# Minibinder replacements against methylmalonyl-CoA epimerase

The target is methylmalonyl-CoA epimerase from Chloroflexota.

Target sequence: MPFKIDHIAIVVENIEDALHVYRDALGLPLERIEDVPIEGVRTAFLPLPNGGGEIELVQPTQPDTGVAKFLRKRGEGIHHICLTVNDIEAAMRTLSARGLQVLEETPRLGAQGQKYVFIHPKSAHGVLLELYEKPE

Starting binder, the first reference: DNRKRGDMTFDELMEYIDENLLFIYAFFSEREIRRLVRRFLREVFPSLSPELTWDEVGDVFARFAMRRWRRR

The predicted pose of the binder on its target:
């Protein structure tokens, strides 16, 4: 079951403009910016202190990407929230038994072997939830 | 959406996705979604119960699409 926020991803039109809020006003450090040209996005990573998770600002860099489509239809805002659990298969069973729509039948594997799944936003009042498996 | 599926067209499913499954564009470009919709309507939709609602078809589509998503 969830024990920590891993990250909150926010779609923005322009990272530099958003940094006025998240870095300059709120005081979160900018750890790095990654360009992912094949995905057509640019992401800024702003960690909270004391392992409190991070803010991820996601900007489309090409007009024909899914993130650009999301931005045109919904506008700027939270794209998804990622929560950590210590046992992804148990979480999937428990949450499905409680009536949530887990989108995957089996956990996905990330590049570093981490397991994750998504929960349909209809189960979470319009918020796309991601679950990441990490040890406590 | 409680409407019965009927003979849901490509354009109808695309509109449904844009209005009700917008989150899927976190994972796919619109071009990729168009390909998945064509494949879904060809390979999966004809075998679905005619009693399904549009929302139930949408749930099946979301699972179909997510099964085929891979981080690039």
């Amino acid at each position: 079951m969830p024990f920590k926020i891993d990250h909150i991803a926010i779609v923005v039109e322009n990272i530099e403009d958003a940094l006025h809020v998240y870095r300059d006003a709120l005081g979160l450090p900018l750890e790095r910016i990654e360009d992912v040209p094949i995905e057509g996005v640019r992401t800024a990573f702003l960690p909270l202190p004391n392992g409190g998770g991070e803010i991820e600002l996601v900007q489309p860099t090409q007009p024909d990407t899914g993130v650009a489509k999301f931005l045109r239809k919904r506008g700027e805002g939270i794209h998804h929230i990622c929560l950590t659990v210590n046992d992804i298969e148990a979480a999937m069973r428990t949450l499905s038994a409680r009536g949530l729509q887990v989108l995957e039948e089996t956990p996905r594997l990330g590049a570093q072997g981490q397991k994750y799944v998504f929960i349909h936003p209809k189960s979470a009042h319009g918020v796309l939830l991601e679950l990441y498996e990490k040890p406590e | 959406d409680n409407r019965k599926r009927g003979d849901m067209t490509f354009d109808e499913l695309m509109e449904y996705i844009d209005e009700n499954l917008l989150f899927i564009y976190a994972f796919f470009s619109e071009r990729e979604i168009r390909r998945l919709v064509r494949r879904f309507l060809r390979e999966v939709f004809p075998s679905l119960s005619p009693e399904l609602t549009w929302d139930e078809v949408g749930d099946v589509f979301a699972r179909f699409a997510m099964r085929r998503w891979r981080r690039r």

All structures and outcomes are computed rather than measured, with each effect judged by comparing predicted interfaces.

## F23D and F28Y

Problem: Binder F23 rests against target L103, H120, P121 and L128, while F28 grazes target G66. Would F23D with F28Y mature affinity?

Solution: No, predicted affinity erodes sharply, and no reliable pose emerges. Putting a charge in a largely nonpolar patch is the likely cause, though F28Y may contribute.

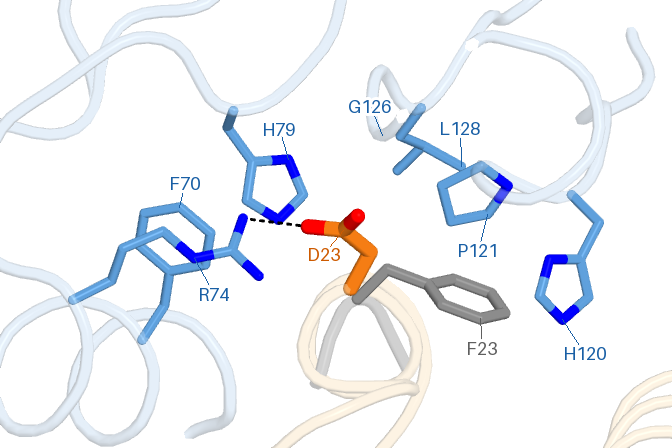
F23D near target H120, P121 and L128, with the old side chain gray, the new orange and target residues blue. Dashes in these pictures mark polar contacts in a single prediction; only those that persist from model to model count as bonds in the text.

## W69D and R71I

Problem: Binder W69 lies against target R108 and Y116, with a backbone hydrogen bond to R108; R71 brushes target Y116. Should W69D with R71I keep, gain or lose binding?

Solution: It is expected to lose heavily. The pose shifts, D69 scarcely reaches target R108, and I71 meets target A111. Removing the broad ring may loosen the binder's tail.

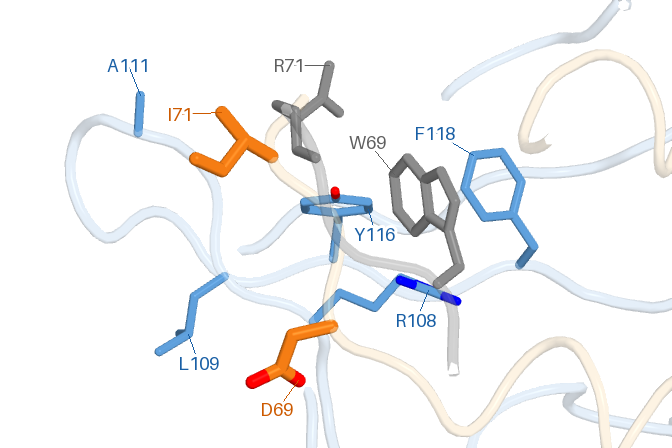
W69D and R71I near target R108, A111 and Y116.

## F27T and S29Q

Problem: Binder F27 contacts target F118 and L128, and S29 skims target D64, T65 and G66. Does F27T with S29Q strengthen or weaken the complex?

Solution: It weakens the modelled complex. T27 hydrogen-bonds to target R108, and Q29 to the target backbone at E39 and G66. These bonds may not repay the lost nonpolar packing.

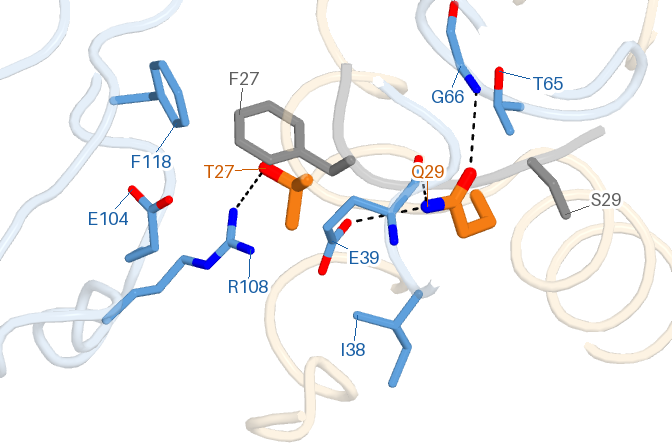
F27T and S29Q near target E39, G66, R108 and F118.

## F27I and R72K

Problem: Binder F27 touches target F118 and L128, while binder R72 forms a salt bridge and backbone hydrogen bond with target E39. What happens with F27I and R72K?

Solution: Predicted binding decreases greatly. I27 retains only target F118, and K72 finds no lasting partner. Either loss could be responsible.

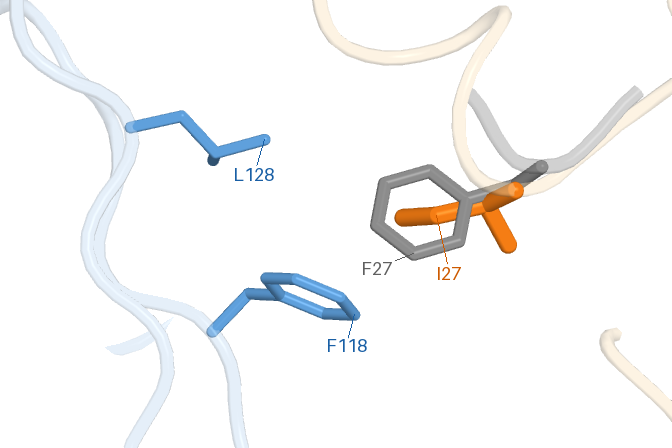
F27I beside target F118 and L128.

## Y25Q and M66N

Problem: Binder Y25 leans on target G66 and K69; M66 touches target L103 and has a backbone hydrogen bond to R108. Would Y25Q with M66N mature affinity?

Solution: No, computed affinity falls steeply, and the binder's placement becomes uncertain. The smaller, polar amides probably offer too little packing surface.

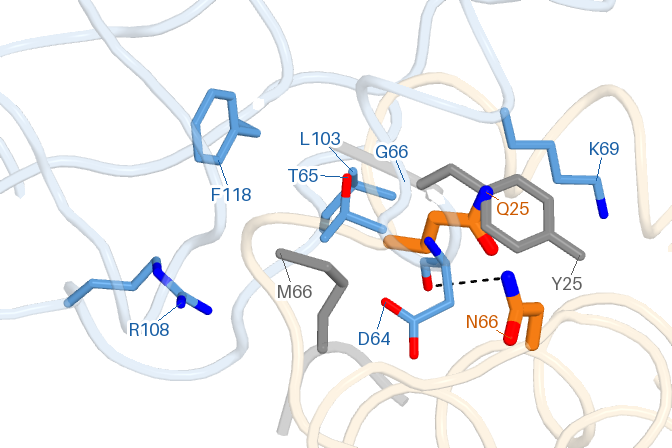
Y25Q and M66N near target G66, K69, L103 and R108.

## D59G and M66Y

Problem: In helix 3, binder D59 hydrogen-bonds to target Q101 and pairs with K122, while M66 meets target L103 and R108. Should D59G with M66Y keep, gain or lose binding?

Solution: It is expected to keep about the same binding, and the reference stays. G59 loses both partners, while Y66 adds hydrogen bonds to target E104 and R108, possibly compensating.

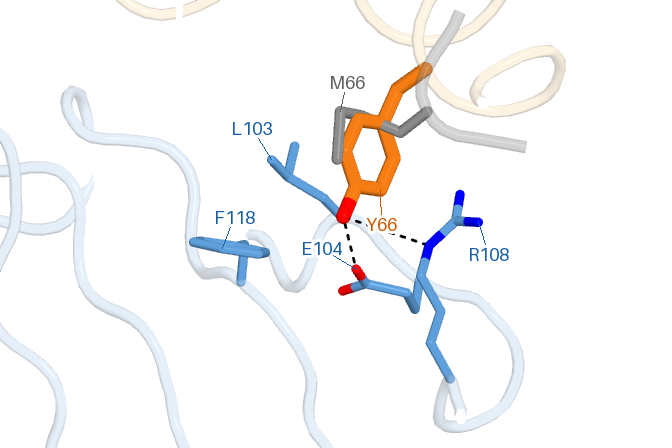
M66Y near target L103, E104 and R108.

## D18E and R63I

Problem: Binder D18 forms a salt bridge with target K69, and R63 grazes target L103. Does D18E with R63I strengthen or weaken the complex?

Solution: It greatly weakens the predicted complex. E18 keeps the bridge and I63 remains marginal, so local contacts explain little. Elsewhere, binder F23 and E30 lose packing against target H120 and K69, respectively.

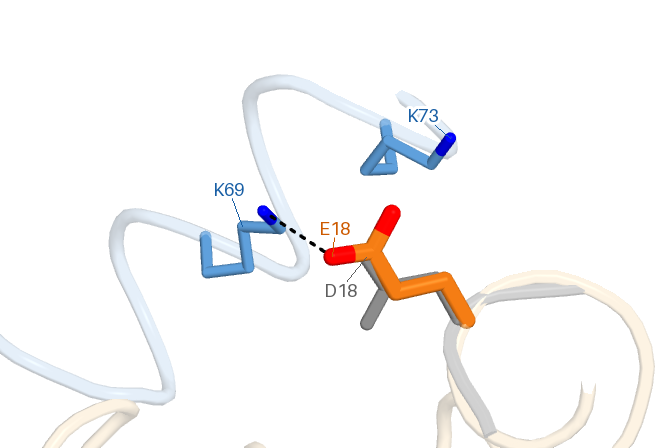
D18E near target K69 and K73.

## D1S and S29N

Problem: Binder D1 has no stable target contact, and loop residue S29 skims target D64, T65 and G66. What happens with D1S and S29N?

Solution: Predicted binding increases, and this variant becomes the reference. N29 settles against target T65, while S1 stays free. Asparagine may fit this target loop better, though this variant does not separate the replacements.

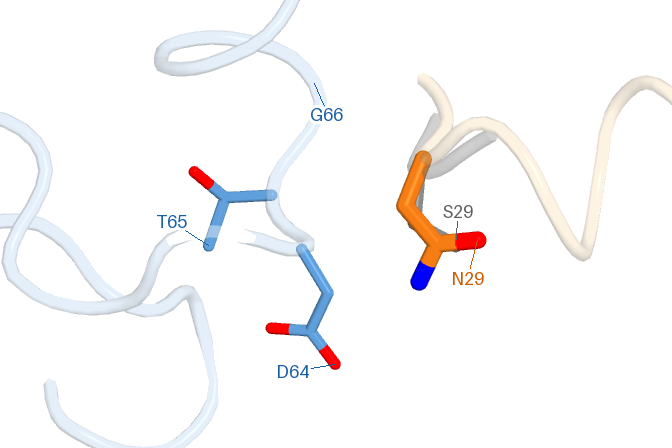
S29N near target D64, T65 and G66.

## L21F and N29S

Problem: Binder L21 brushes target H120, and N29 rests on target T65. Would L21F with N29S mature affinity?

Solution: No, predicted affinity erodes. F21 packs against target H120 and S29 still meets target T65, so the contacts leave the decline unexplained.

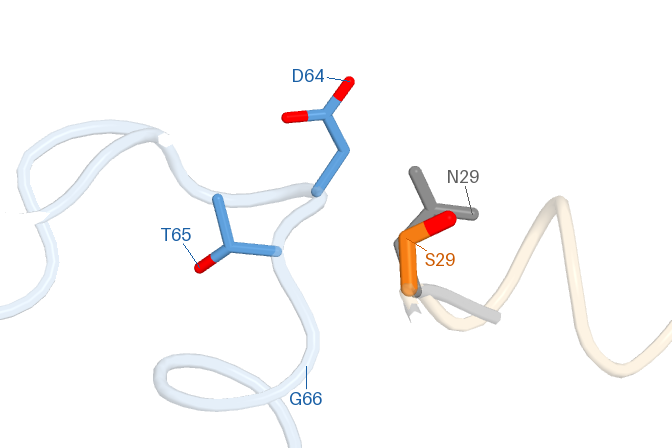
N29S near target D64, T65 and G66.

## F23Y and A26L

Problem: In helix 1, binder F23 covers target L103, H120, P121 and L128, and A26 touches target H79. Should F23Y with A26L keep, gain or lose binding?

Solution: A large loss is expected. Y23 keeps those partners and L26 adds target F118, but binder F27 leaves target L128 and N29 leaves target T65. Extra bulk may displace these neighbors.

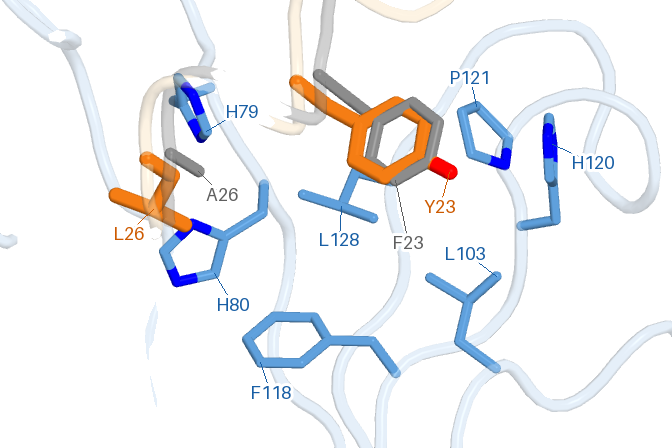
F23Y and A26L near target H79, F118, H120 and L128.

## N29S and W69R

Problem: Binder N29 contacts target T65, and W69 lies along target R108. Does N29S with W69R strengthen or weaken the complex?

Solution: It weakens the modelled complex. R69 forms a salt bridge with target E104 but sits near positive R108, while S29 only skims the target. Charge repulsion and looser packing may both contribute.

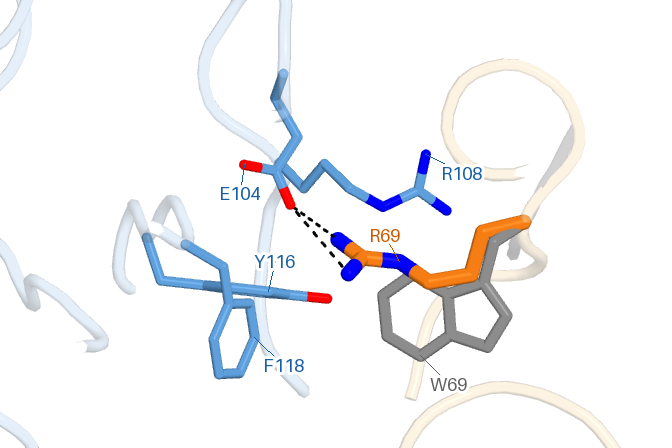
W69R near target E104, R108 and Y116.

## Y25R and A62R

Problem: Binder Y25 leans on target G66 and K69, and A62 lightly touches target L103 and H120. What happens with Y25R and A62R?

Solution: Predicted binding decreases sharply, with no dependable pose. Arginine may be repelled by target K69 at position 25, or prove too large at 62.

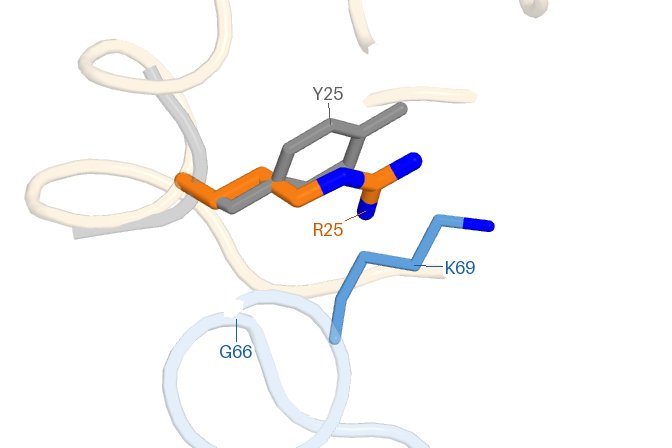
Y25R near target G66 and K69.

## E30L and D59I

Problem: Binder E30 and D59 form salt bridges with target K69 and K122, respectively. Would E30L with D59I mature affinity?

Solution: No, computed affinity erodes severely, and the binder cannot be placed reliably. Nonpolar side chains cannot pair with these lysines, and losing both bridges is plausibly too costly.

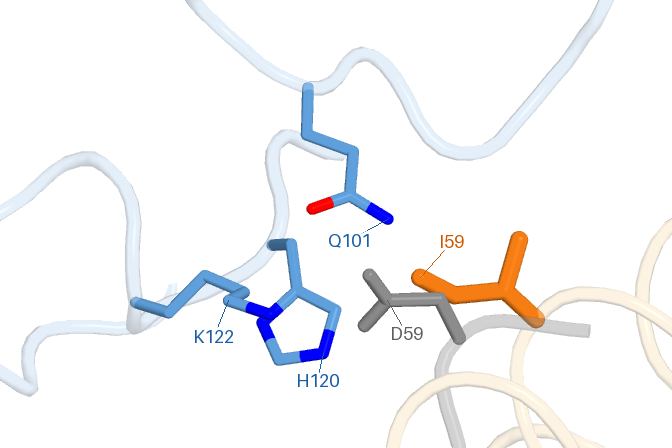
D59I, overlaid on the reference pose, near target Q101, H120 and K122.

## F23H and A26L

Problem: Binder F23 occupies the patch around target P121, with A26 against target H79. Should F23H with A26L keep, gain or lose binding?

Solution: It is expected to lose heavily, and its pose is unresolved. Histidine may be too polar here. Both variants containing A26L fare badly, suggesting crowding, but neither isolates it.

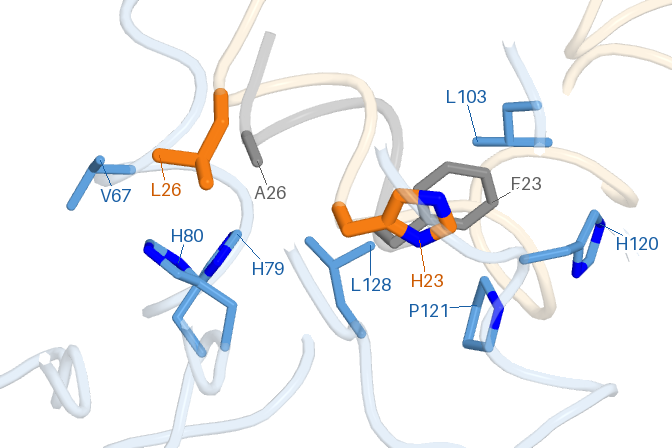
F23H and A26L near target H79, H120 and P121.

## P50G and A62V

Problem: Binder loop residue P50 has no lasting target contact, and A62 grazes target L103 and H120. Does P50G with A62V strengthen or weaken the complex?

Solution: It strengthens the predicted complex, and both replacements join the reference. Their own contacts hardly change, but binder D55 gains a salt bridge with target K122, and W69 regains target Y116. The benefit may come indirectly, from how helix 3 sits.

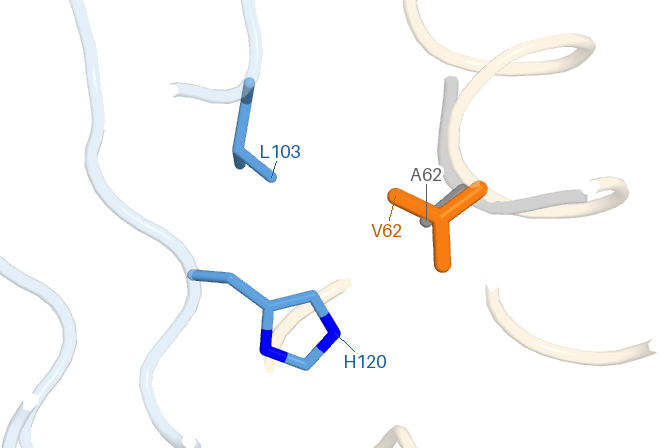
A62V near target L103 and H120.

## S1Q and L21Y

Problem: Binder S1 has no regular partner, and L21 brushes target H120. What happens with S1Q and L21Y?

Solution: Predicted binding decreases. Q1 stays free and Y21 packs against target H120. As with L21F, a ring adds contact in a poorer variant, for reasons the contacts do not reveal.

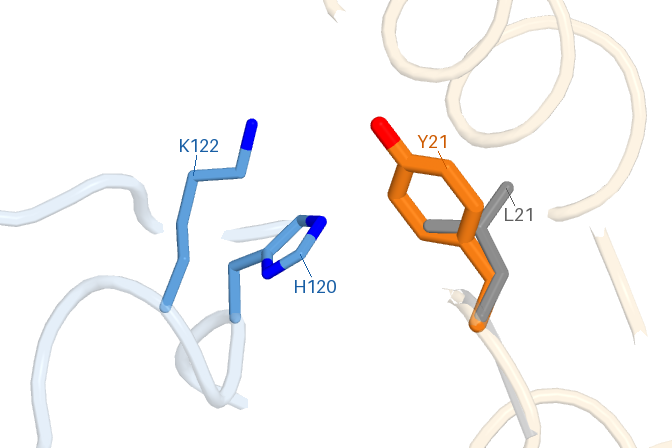
L21Y near target H120 and K122.

## A26N and E30G

Problem: Binder A26 now only grazes target H79 and L128, while E30 forms salt bridges with the target's K69 and R72. Would A26N with E30G mature affinity?

Solution: No, predicted affinity drops steeply, leaving no trustworthy pose. Glycine removes the charge and may destabilize helix 2, while asparagine may crowd position 26.

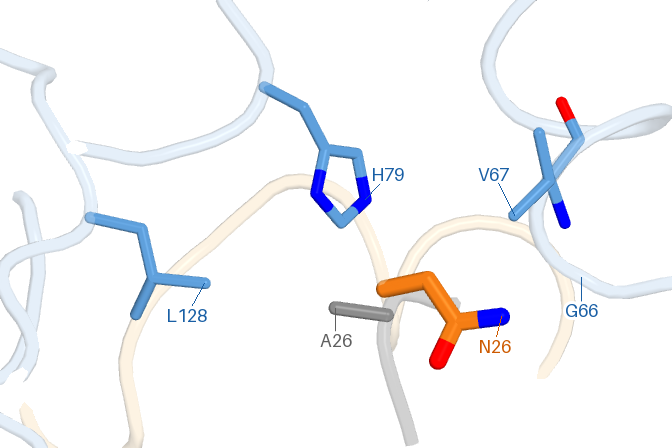
A26N, overlaid on the reference pose, near target H79 and L128.

## L21A and N29Q

Problem: Binder L21 just reaches target H120, and N29 rests on target T65. Should L21A with N29Q keep, gain or lose binding?

Solution: A large loss is expected, although Q29 hydrogen-bonds to the target backbone at E39 and G66. A21 loses contact, as do binder D55 with target K122 and M66 with target L103. These losses may outweigh the new bonds.

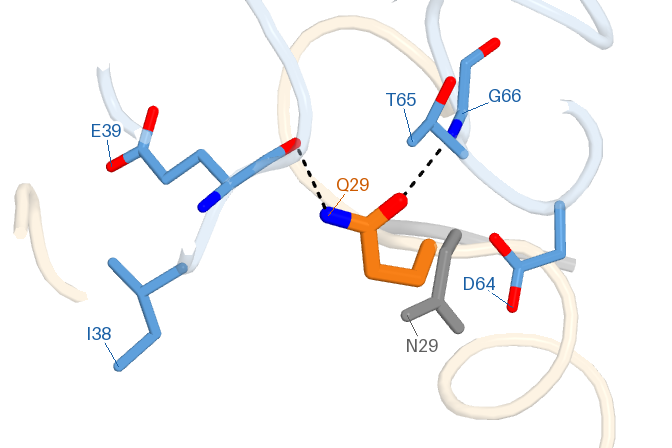
N29Q near target E39, T65 and G66.

## N20H and I33A

Problem: Binder N20, in helix 1, and I33, in helix 2, make no consistent target contact. Does N20H with I33A strengthen or weaken the complex?

Solution: It is predicted to do neither, and the reference stays. Both new residues remain off the interface, which probably explains the tolerance.

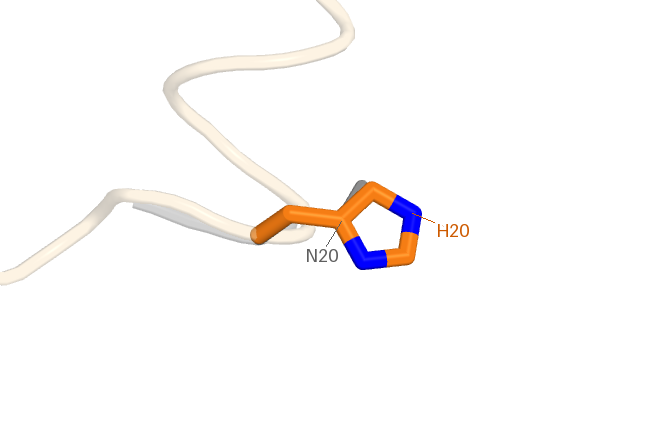
N20H, with no target residue close enough to draw.

## The final design

The best design carries D1S, S29N, P50G and A62V. Its interface is confidently modelled, and its predicted binding is far better than that of the starting binder.

Final sequence: SNRKRGDMTFDELMEYIDENLLFIYAFFNEREIRRLVRRFLREVFPSLSGELTWDEVGDVFVRFAMRRWRRR

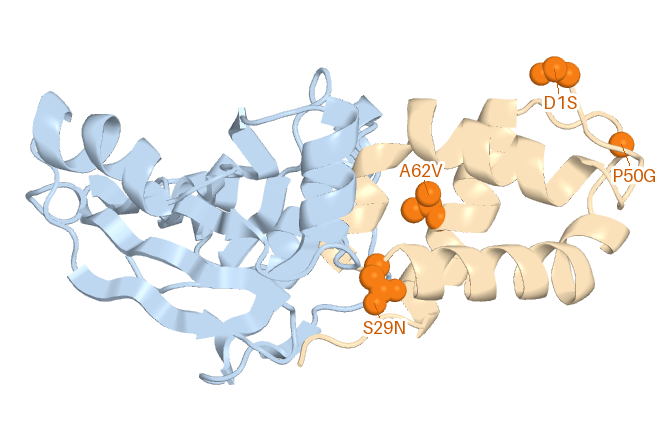
The final complex, with the target pale blue, the binder pale orange and changed side chains as orange spheres.

## What the target wants

The predictions favor large nonpolar or aromatic side chains on binder helix 1: L22 against target F70, F23 against H120 and P121, Y25 against G66 and K69, and F27 against F118 and L128. Nearby, they favor a small residue at binder position 26 and asparagine at 29, beside target T65. Binder M66 and W69 extend the packing to target L103, R108 and Y116, and valine suits position 62, at least alongside G50.

Acidic binder residues complement the target's lysines: D18 and E30 pair with K69, and D55 and D59 with K122.

The predictions disfavor polar or charged replacements for the interface aromatics, bulk at binder position 26, rings at 21, and removing the acids at 30 and 59 together. Added hydrogen bonds do not guarantee improvement. Because every variant pairs two replacements, these preferences for individual positions remain inferences.